Biochemist: The target is a DUF370 domain-containing protein from Clostridia.

Target sequence: MYLHIGRDMIVPQEEIVAIIDIDLSRKSDLTREFLQVAEVEGALQAVAKDEEPKSCIITTSKVYLSSISSATLLKRAESGKLNLF

Starting antibody Fv: VH: DVQLQESGPSLVKPSQTLSLTCSVTGDSVTSFLWSWIRKFPGNRLEYMGYVWLGDDTAYNPSLKSRISITRDTSKNQYYLDLNSVTTEDTATYYCANGILAYWGQGTLVTVSA VL: DIVLTQSPATLSVTPGNSVSLSCRASQSVRDFLHWYQQKSHESPRLLIKYASSRASGIPSRFRGRGRGTRFRLSINSVETEDFGMYFCQQTKSKVRTFGGGTKLEIK

Computed backbone of the complex, before any changes:
């Protein structure tokens, strides 16, 4: 099972730890601190550098910034399917 | 390789607005946190503020009523506006990526009548 | 605001000797404390991130330690290129702050 997180980027759903609204980084010191450490460690990746991020996808290996909302991504993940033709 | 370069006036009169531009290459201004810092005569550094994800900003409380940091994604630039300057705002101004410590070369701004 | 107090303000040393610089925070910053060097007419250069992790390209003679409110930067066998200003910075809070600096100068 894969989740499409923008552009041509997909991630295995089994590696996903959390999908959060990017606004949480403004409201939570812990989230801000986590994202700042992830960037310094080279683990933070913007899916589309030319678009404003709306969500943060935390995986076991990397943290992705996506322009797709957390609500949309969660809905995709709950529907449970990225079908290969 | 991220590179930052400050541009703007070197001389500003008291009561005017100081406006600086930071041009970024090697990364997008939408991708993470972008800062302004200044160094006063006497070698004191002051963190002025940042613009971050979703145009979130944080400003030094001593500057809060006078400072604005904004960005333009189409030009890959971000900006400092400091209103109502006085001679005490004379400093070298730096733009920087706030966590990875990529710094511009700095620009000296003198506030003088 | 979290106030960072650096001491001493000036430290005179003969090249080859070792020094230790202090940074004290008014409240805990955990390990969100960084050290910068600034030589005359240059931009600041990151030396140590997160209290103890050397930045890329920084010689091993630079060592950071501490956690919470008390931090130190050690420079073993000071070299002539090491003279200049040293600043600590905290990033625990949104309002990031610098210490007042320590000037390292030749004795």
């Amino acid at each position: 099972m894969y989740l499409h997180i923008g552009r041509d980027m997909i991630v295995p759903q089994e590696e996903i730890v959390a999908i959060i609204d990017i606004d949480l980084s403004r409201k939570s010191d812990l989230t801000r601190e986590f994202l700042q450490v992830a960037e310094v460690e080279g683990a933070l990746q913007a899916v589309a550098k030319d678009e404003e991020p709306k969500s943060c996808i935390i995986t076991t290996s990397k943290v992705y910034l996506s322009s797709i909302s957390s609500a949309t991504l969660l809905k995709r993940a709950e529907s449970g399917k990225l079908n290969l033709f | 390789d991220v590179q930052l370069q400050e541009s703007g006036p070197s001389l500003v009169k008291p009561s005017q607005t100081l406006s600086l531009t930071c041009s970024v290459t090697g990364d997008s201004v939408t991708s993470f946190l972008w800062s302004w810092i200044r160094k006063f005569p006497g070698n004191r550094l002051e963190y002025m503020g940042y613009v971050w994800l979703g145009d979130d900003t944080a400003y030094n409380p001593s500057l809060k009523s006078r400072i604005s940091i904004t960005r333009d994604t189409s030009k890959n630039q971000y900006y400092l506006d400091l209103n109502s300057v006085t001679t005490e705002d004379t400093a070298t101004y730096y733009c920087a990526n706030g966590i990875l410590a990529y710094w511009g070369q700095g620009t000296l701004v003198t506030v003088s009548a | 605001d979290i106030v960072l107090t650096q001491s001493p303000a000036t430290l005179s040393v003969t090249p080859g000797n070792s020094v230790s610089l202090s940074c004290r925070a008014s409240q805990s910053v955990r390990d969100f404390l960084h050290w910068y060097q600034q030589k005359s007419h240059e931009s600041p250069r990151l030396l140590i991130k997160y209290a103890s992790s050397r930045a890329s390209g920084i010689p091993s003679r630079f060592r950071g330690r501490g956690r919470g409110t008390r931090f130190r930067l050690s420079i073993n066998s000071v070299e002539t290129e090491d003279f200049g200003m040293y600043f600590c910075q905290q990033t625990k809070s949104k309002v990031r702050t610098f210490g007042g600096g320590t000037k390292l100068e030749i004795k």

Structural biologist: Every structure and every effect on binding here is a computational prediction, not a measurement.

Biochemist: Numbering each chain sequentially, what comes of heavy T to Q at position 30 with light K to Y at position 92?

Structural biologist: Predicted affinity falls, so neither swap stays. Heavy T30 hydrogen-bonds to the backbone of target K49, and light K92 forms a salt bridge with target E33. Losing that charge may hurt, but the mutant cannot be placed reliably, and either swap could be responsible.

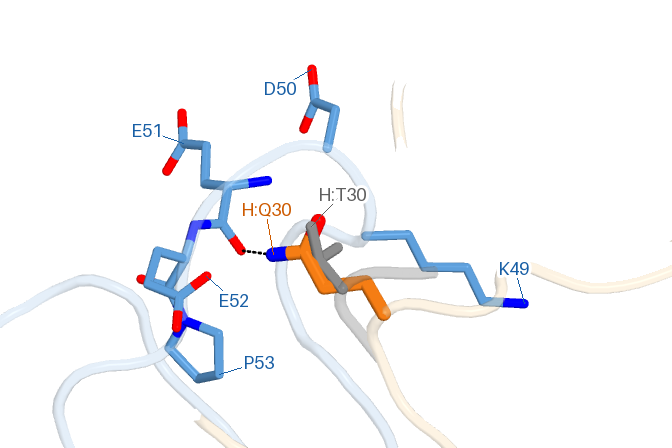
Heavy T to Q at position 30, with the old side chain gray, the new one orange and target K49 through P53 blue. These views use one predicted model apiece and draw its polar contacts as dashes; some don't hold up in repeat predictions, and the text doesn't count them.

Biochemist: What about heavy S to R at position 28?

Structural biologist: Predicted affinity holds level, and the parent sequence, our best so far, stands. This CDR-H1 swap trades a hydrogen bond to the backbone of target K49 for packing against target K49 and D50, apparently an even exchange.

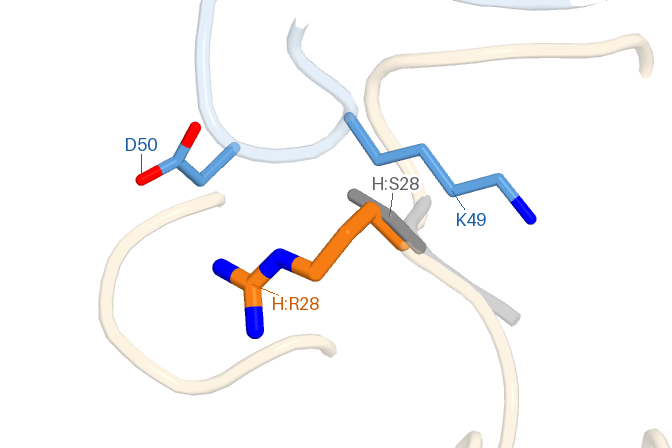
Heavy S to R at position 28, with target K49 and D50.

Biochemist: And light Y to D at position 50?

Structural biologist: It underperforms in silico and is dropped. The CDR-L2 tyrosine covers V37 and V40 on a target helix. The mutant's placement is uncertain, but a short, charged side chain probably suits that hydrophobic patch poorly.

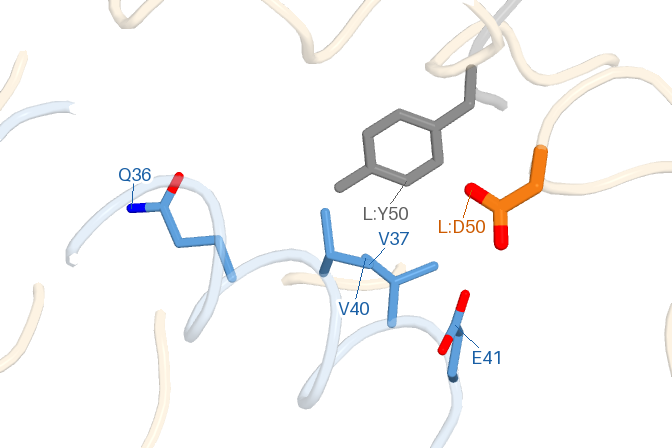
Light Y to D at position 50, with target Q36, V37, V40 and E41.

Biochemist: How does heavy D to K at position 56 fare?

Structural biologist: Predicted affinity is about unchanged, so aspartate stays. In CDR-H2, it rests against target R26. With lysine, which might repel that arginine, the antibody sits differently and the new side chain only grazes target S61.

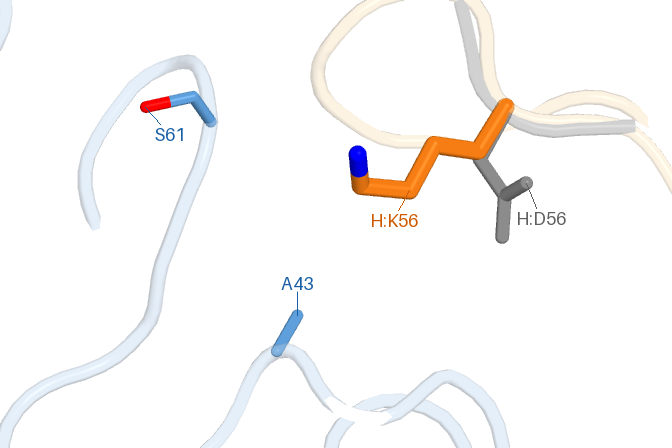
Heavy D to K at position 56 near target A43 and S61, with the old binder overlaid on the new pose.

Biochemist: What happens with heavy L to G at position 53?

Structural biologist: Predicted affinity falls sharply, and leucine is retained. It makes a hydrophobic contact with target I22. Glycine removes that side chain and may loosen CDR-H2, and no dependable binding arrangement emerges.

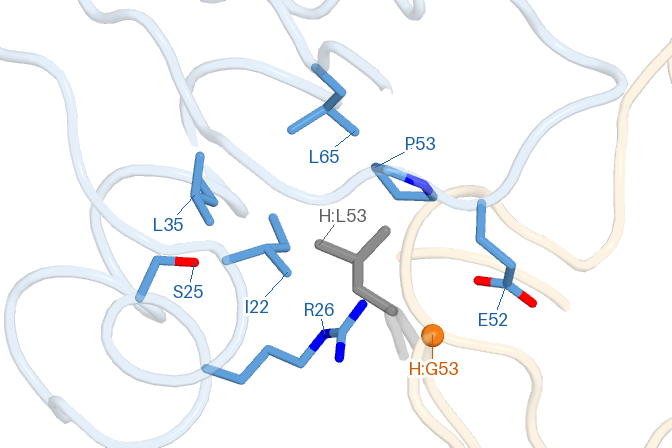
Heavy L to G at position 53, with target residues including I22, P53 and L65.

Biochemist: And heavy S to I at position 31?

Structural biologist: This mutant outperforms by a wide margin in silico and becomes the parent sequence. Serine hardly reaches target L65, whereas isoleucine nestles against target A46, K49 and P53. The larger, branched side chain likely buries nonpolar surface that CDR-H1 otherwise leaves open.

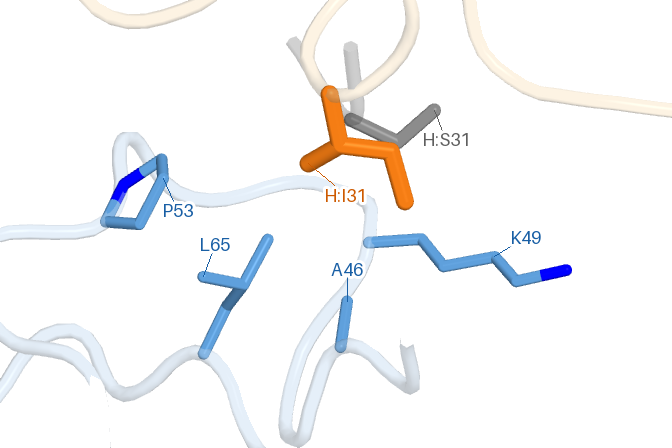
Heavy S to I at position 31, with target A46, K49, P53 and L65.

Biochemist: What about heavy D to Y at position 27 plus heavy T to R at position 30?

Structural biologist: Together they underperform badly in silico, and both are discarded. Arginine adds a salt bridge to target E52 and other contacts along that loop, but tyrosine gives up heavy D27's bridge to target K49 without finding a stable partner. Heavy S28 also loses its hydrogen bond, and heavy L53 leaves target I22. The losses seem to outweigh the gains, though neither swap can be blamed alone.

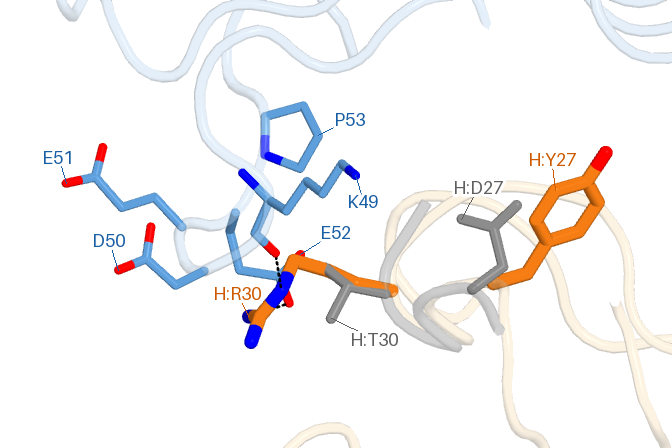
Heavy D to Y at position 27 and T to R at position 30, with target K49 through P53.

Biochemist: What does light R to K at position 30 do?

Structural biologist: It leaves predicted affinity much the same, so arginine remains. Either residue in this CDR-L1 position pairs with target E33, suggesting that positive charge matters more than shape.

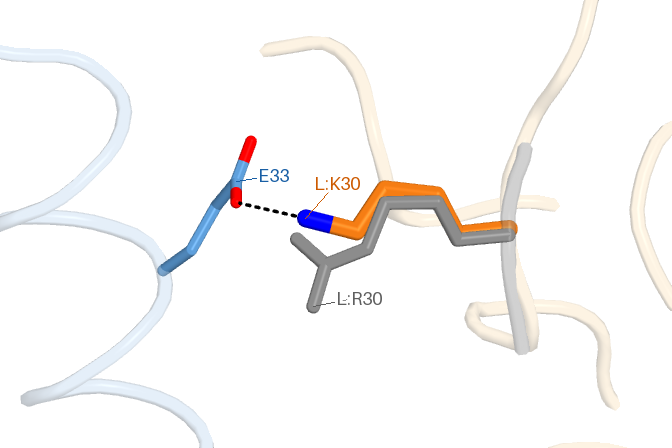
Light R to K at position 30, with target E33.

Biochemist: And heavy D to H at position 55?

Structural biologist: Predicted affinity rises, and histidine joins the parent sequence. Aspartate has no lasting target contact, while histidine lies against target E52 and hydrogen-bonds to it. Replacing a negative charge near that glutamate with a hydrogen-bond donor plausibly explains the gain.

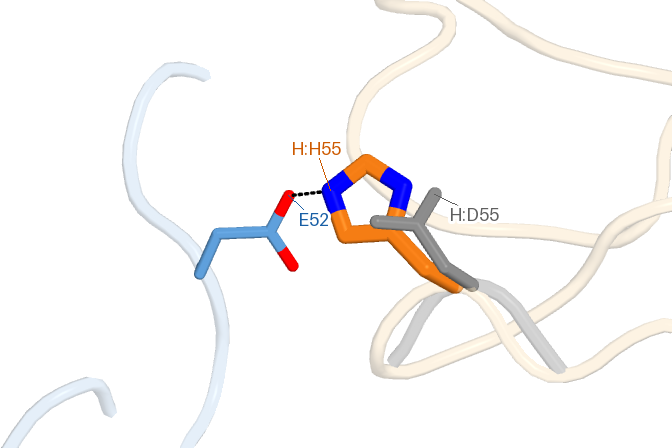
Heavy D to H at position 55, with target E52.

Biochemist: How does heavy S to R at position 28 do on this parent sequence?

Structural biologist: Here it underperforms in silico, so serine stays. Arginine forms a salt bridge with target D50 but forfeits the hydrogen bond to the backbone of target K49. The contacts do not show why the swap now costs something.

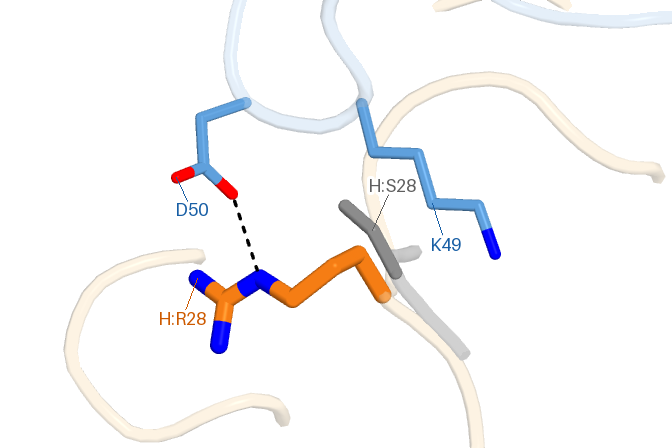
Heavy S to R at position 28, beside target K49 and D50.

Biochemist: What about heavy W to N at position 52?

Structural biologist: Predicted affinity falls steeply, and tryptophan is kept. From CDR-H2 it spans target S25, R32, L35 and Q36 and hydrogen-bonds to target E39. Asparagine is presumably too small to cover that surface, and the mutant has no trustworthy pose.

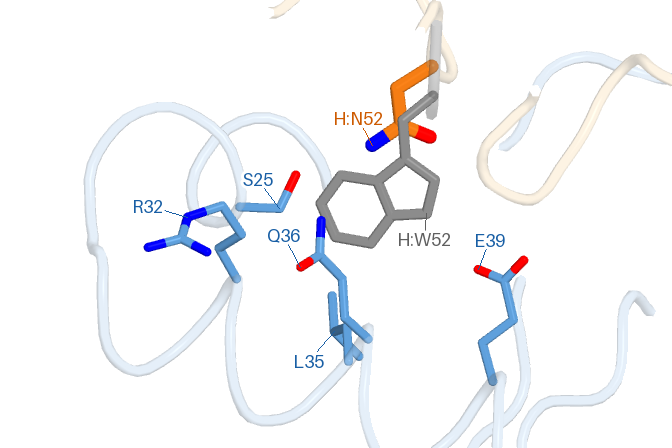
Heavy W to N at position 52, overlaid on the earlier pose, with target S25, R32, L35, Q36 and E39.

Biochemist: And heavy T to N at position 30?

Structural biologist: It roughly ties in silico and is not adopted. Threonine by now only skims target K49 through E52. Asparagine hydrogen-bonds to the backbone of target E51, and heavy H55 gains a bond to target R26, yet these additions bring no clear benefit.

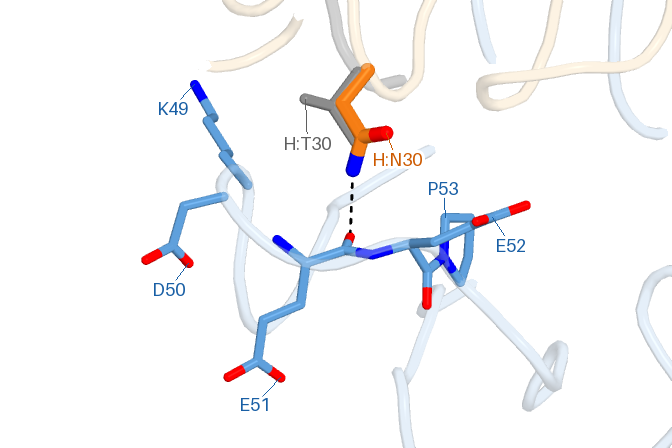
Heavy T to N at position 30, with target K49 through P53.

Biochemist: What comes of heavy D to R at position 56?

Structural biologist: A large fall in predicted affinity rules it out. Aspartate's contact with target R26 gives way to a hydrogen bond with the backbone of target S61, in an altered pose. Charge reversal alone cannot explain the fall, since lysine also shifts the pose, without penalty, on the starting sequence.

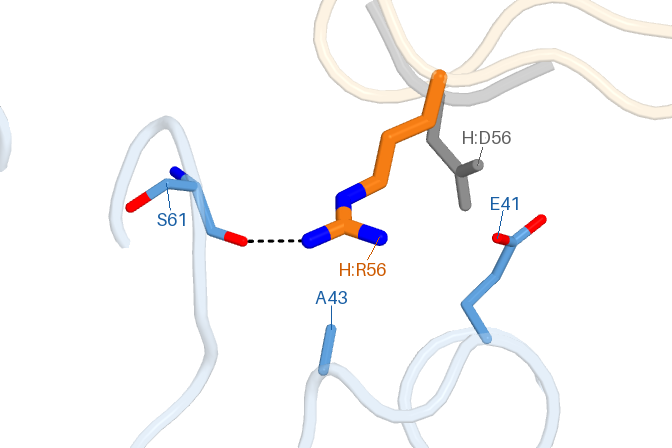
Heavy D to R at position 56 near target E41, A43 and S61, with the old binder overlaid on the new pose.

Biochemist: How about heavy I to N at position 31 with heavy D to E at position 56?

Structural biologist: The pair greatly underperforms in silico, so neither is kept. Asparagine replaces isoleucine's packing against target A46 and P53 with a hydrogen bond to the backbone of target K49, while glutamate still touches target R26. Heavy H55 picks up target I22 and R26 but loses its bond to target E52. Lost hydrophobic contact is a plausible cause, though the swaps cannot be separated.

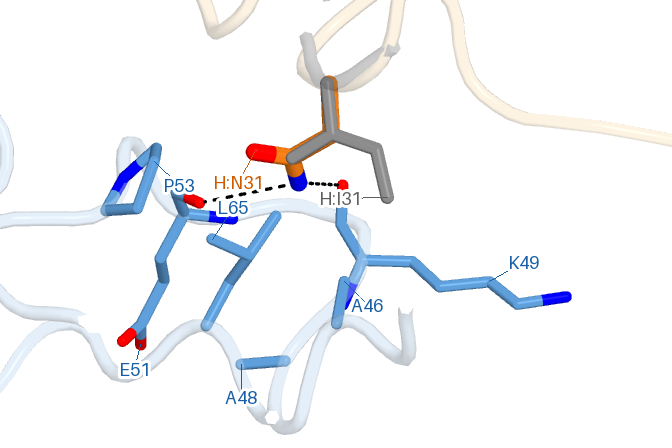
Heavy I to N at position 31, with target residues including A46, K49 and P53.

Biochemist: And heavy S to R at position 28 with heavy I to A at position 99?

Structural biologist: Predicted affinity rises, making this the parent sequence. Arginine again trades its predecessor's hydrogen bond for a bridge to target D50. In CDR-H3, isoleucine only brushes target E39 and V40, whereas alanine settles against that valine. Heavy D56 gains a salt bridge to target R26, though heavy I31 loses target A46. Since arginine alone underperforms in silico on the same background, alanine seems to make the difference, perhaps by allowing a closer fit. Its effect without arginine is unknown.

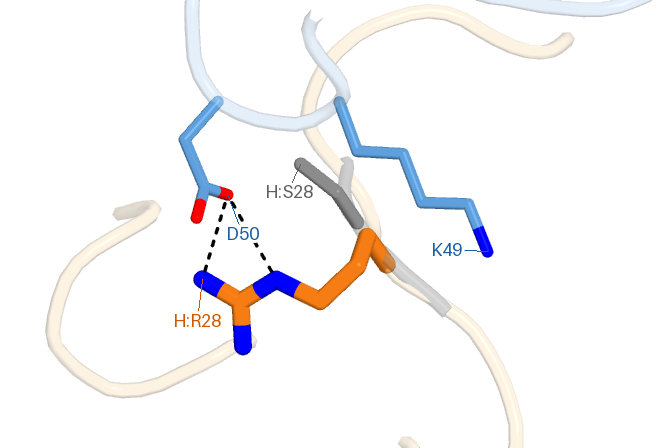
Heavy S to R at position 28, near target K49 and D50.

Biochemist: What does heavy A to S at position 99 do?

Structural biologist: Predicted affinity scarcely moves, and alanine stays. Serine touches target V40 more lightly, so small size may matter more than that contact.

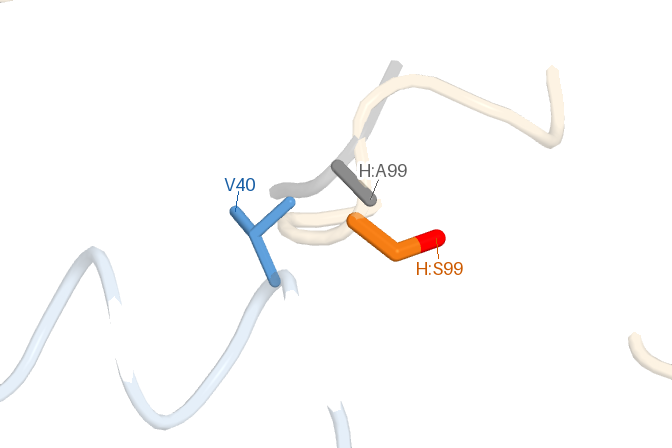
Heavy A to S at position 99, with target V40.

Biochemist: And heavy L to Y at position 53?

Structural biologist: It underperforms in silico, leaving leucine in place. Tyrosine keeps target I22, reaches target P53 and L65, and bonds through its backbone to target R26. However, heavy H55 loses its hydrogen bond to target E52, so the bulkier ring may disturb the loop despite the added contacts.

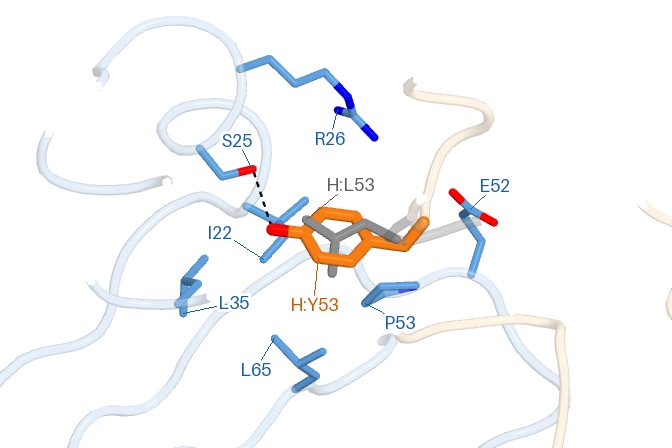
Heavy L to Y at position 53, with target residues including I22, R26, E52, P53 and L65.

Biochemist: Which design comes out best overall?

Structural biologist: The one with four heavy swaps: S to R at position 28, S to I at position 31, D to H at position 55 and I to A at position 99. It far outperforms the start in silico.

Its sequence: VH: DVQLQESGPSLVKPSQTLSLTCSVTGDRVTIFLWSWIRKFPGNRLEYMGYVWLGHDTAYNPSLKSRISITRDTSKNQYYLDLNSVTTEDTATYYCANGALAYWGQGTLVTVSA VL: DIVLTQSPATLSVTPGNSVSLSCRASQSVRDFLHWYQQKSHESPRLLIKYASSRASGIPSRFRGRGRGTRFRLSINSVETEDFGMYFCQQTKSKVRTFGGGTKLEIK

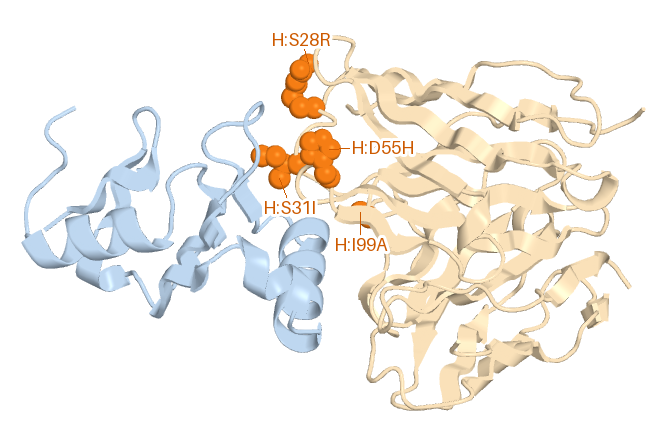
The final complex, with the target pale blue, the binder pale orange and the changed side chains as orange spheres.

Biochemist: So what does this target want from a binder?

Structural biologist: The predictions favor nonpolar packing: heavy I31 against target P53, broad heavy W52 across the target's helical surface, medium-sized heavy L53 on target I22, and aromatic light Y50 over target V37 and V40. They also favor a small residue at heavy position 99 alongside heavy R28.

Around that packing, they favor complementary polar partners: heavy H55 for target E52, heavy D56 for target R26, and positive residues at light positions 30 and 92 for target E33.

They argue against shrinking heavy W52, putting glycine or tyrosine at heavy position 53, or placing aspartate at light position 50. Arginine fares poorly at heavy position 56 and offers nothing alone at heavy position 28. Extra contacts are also best avoided when they cost neighboring residues their own.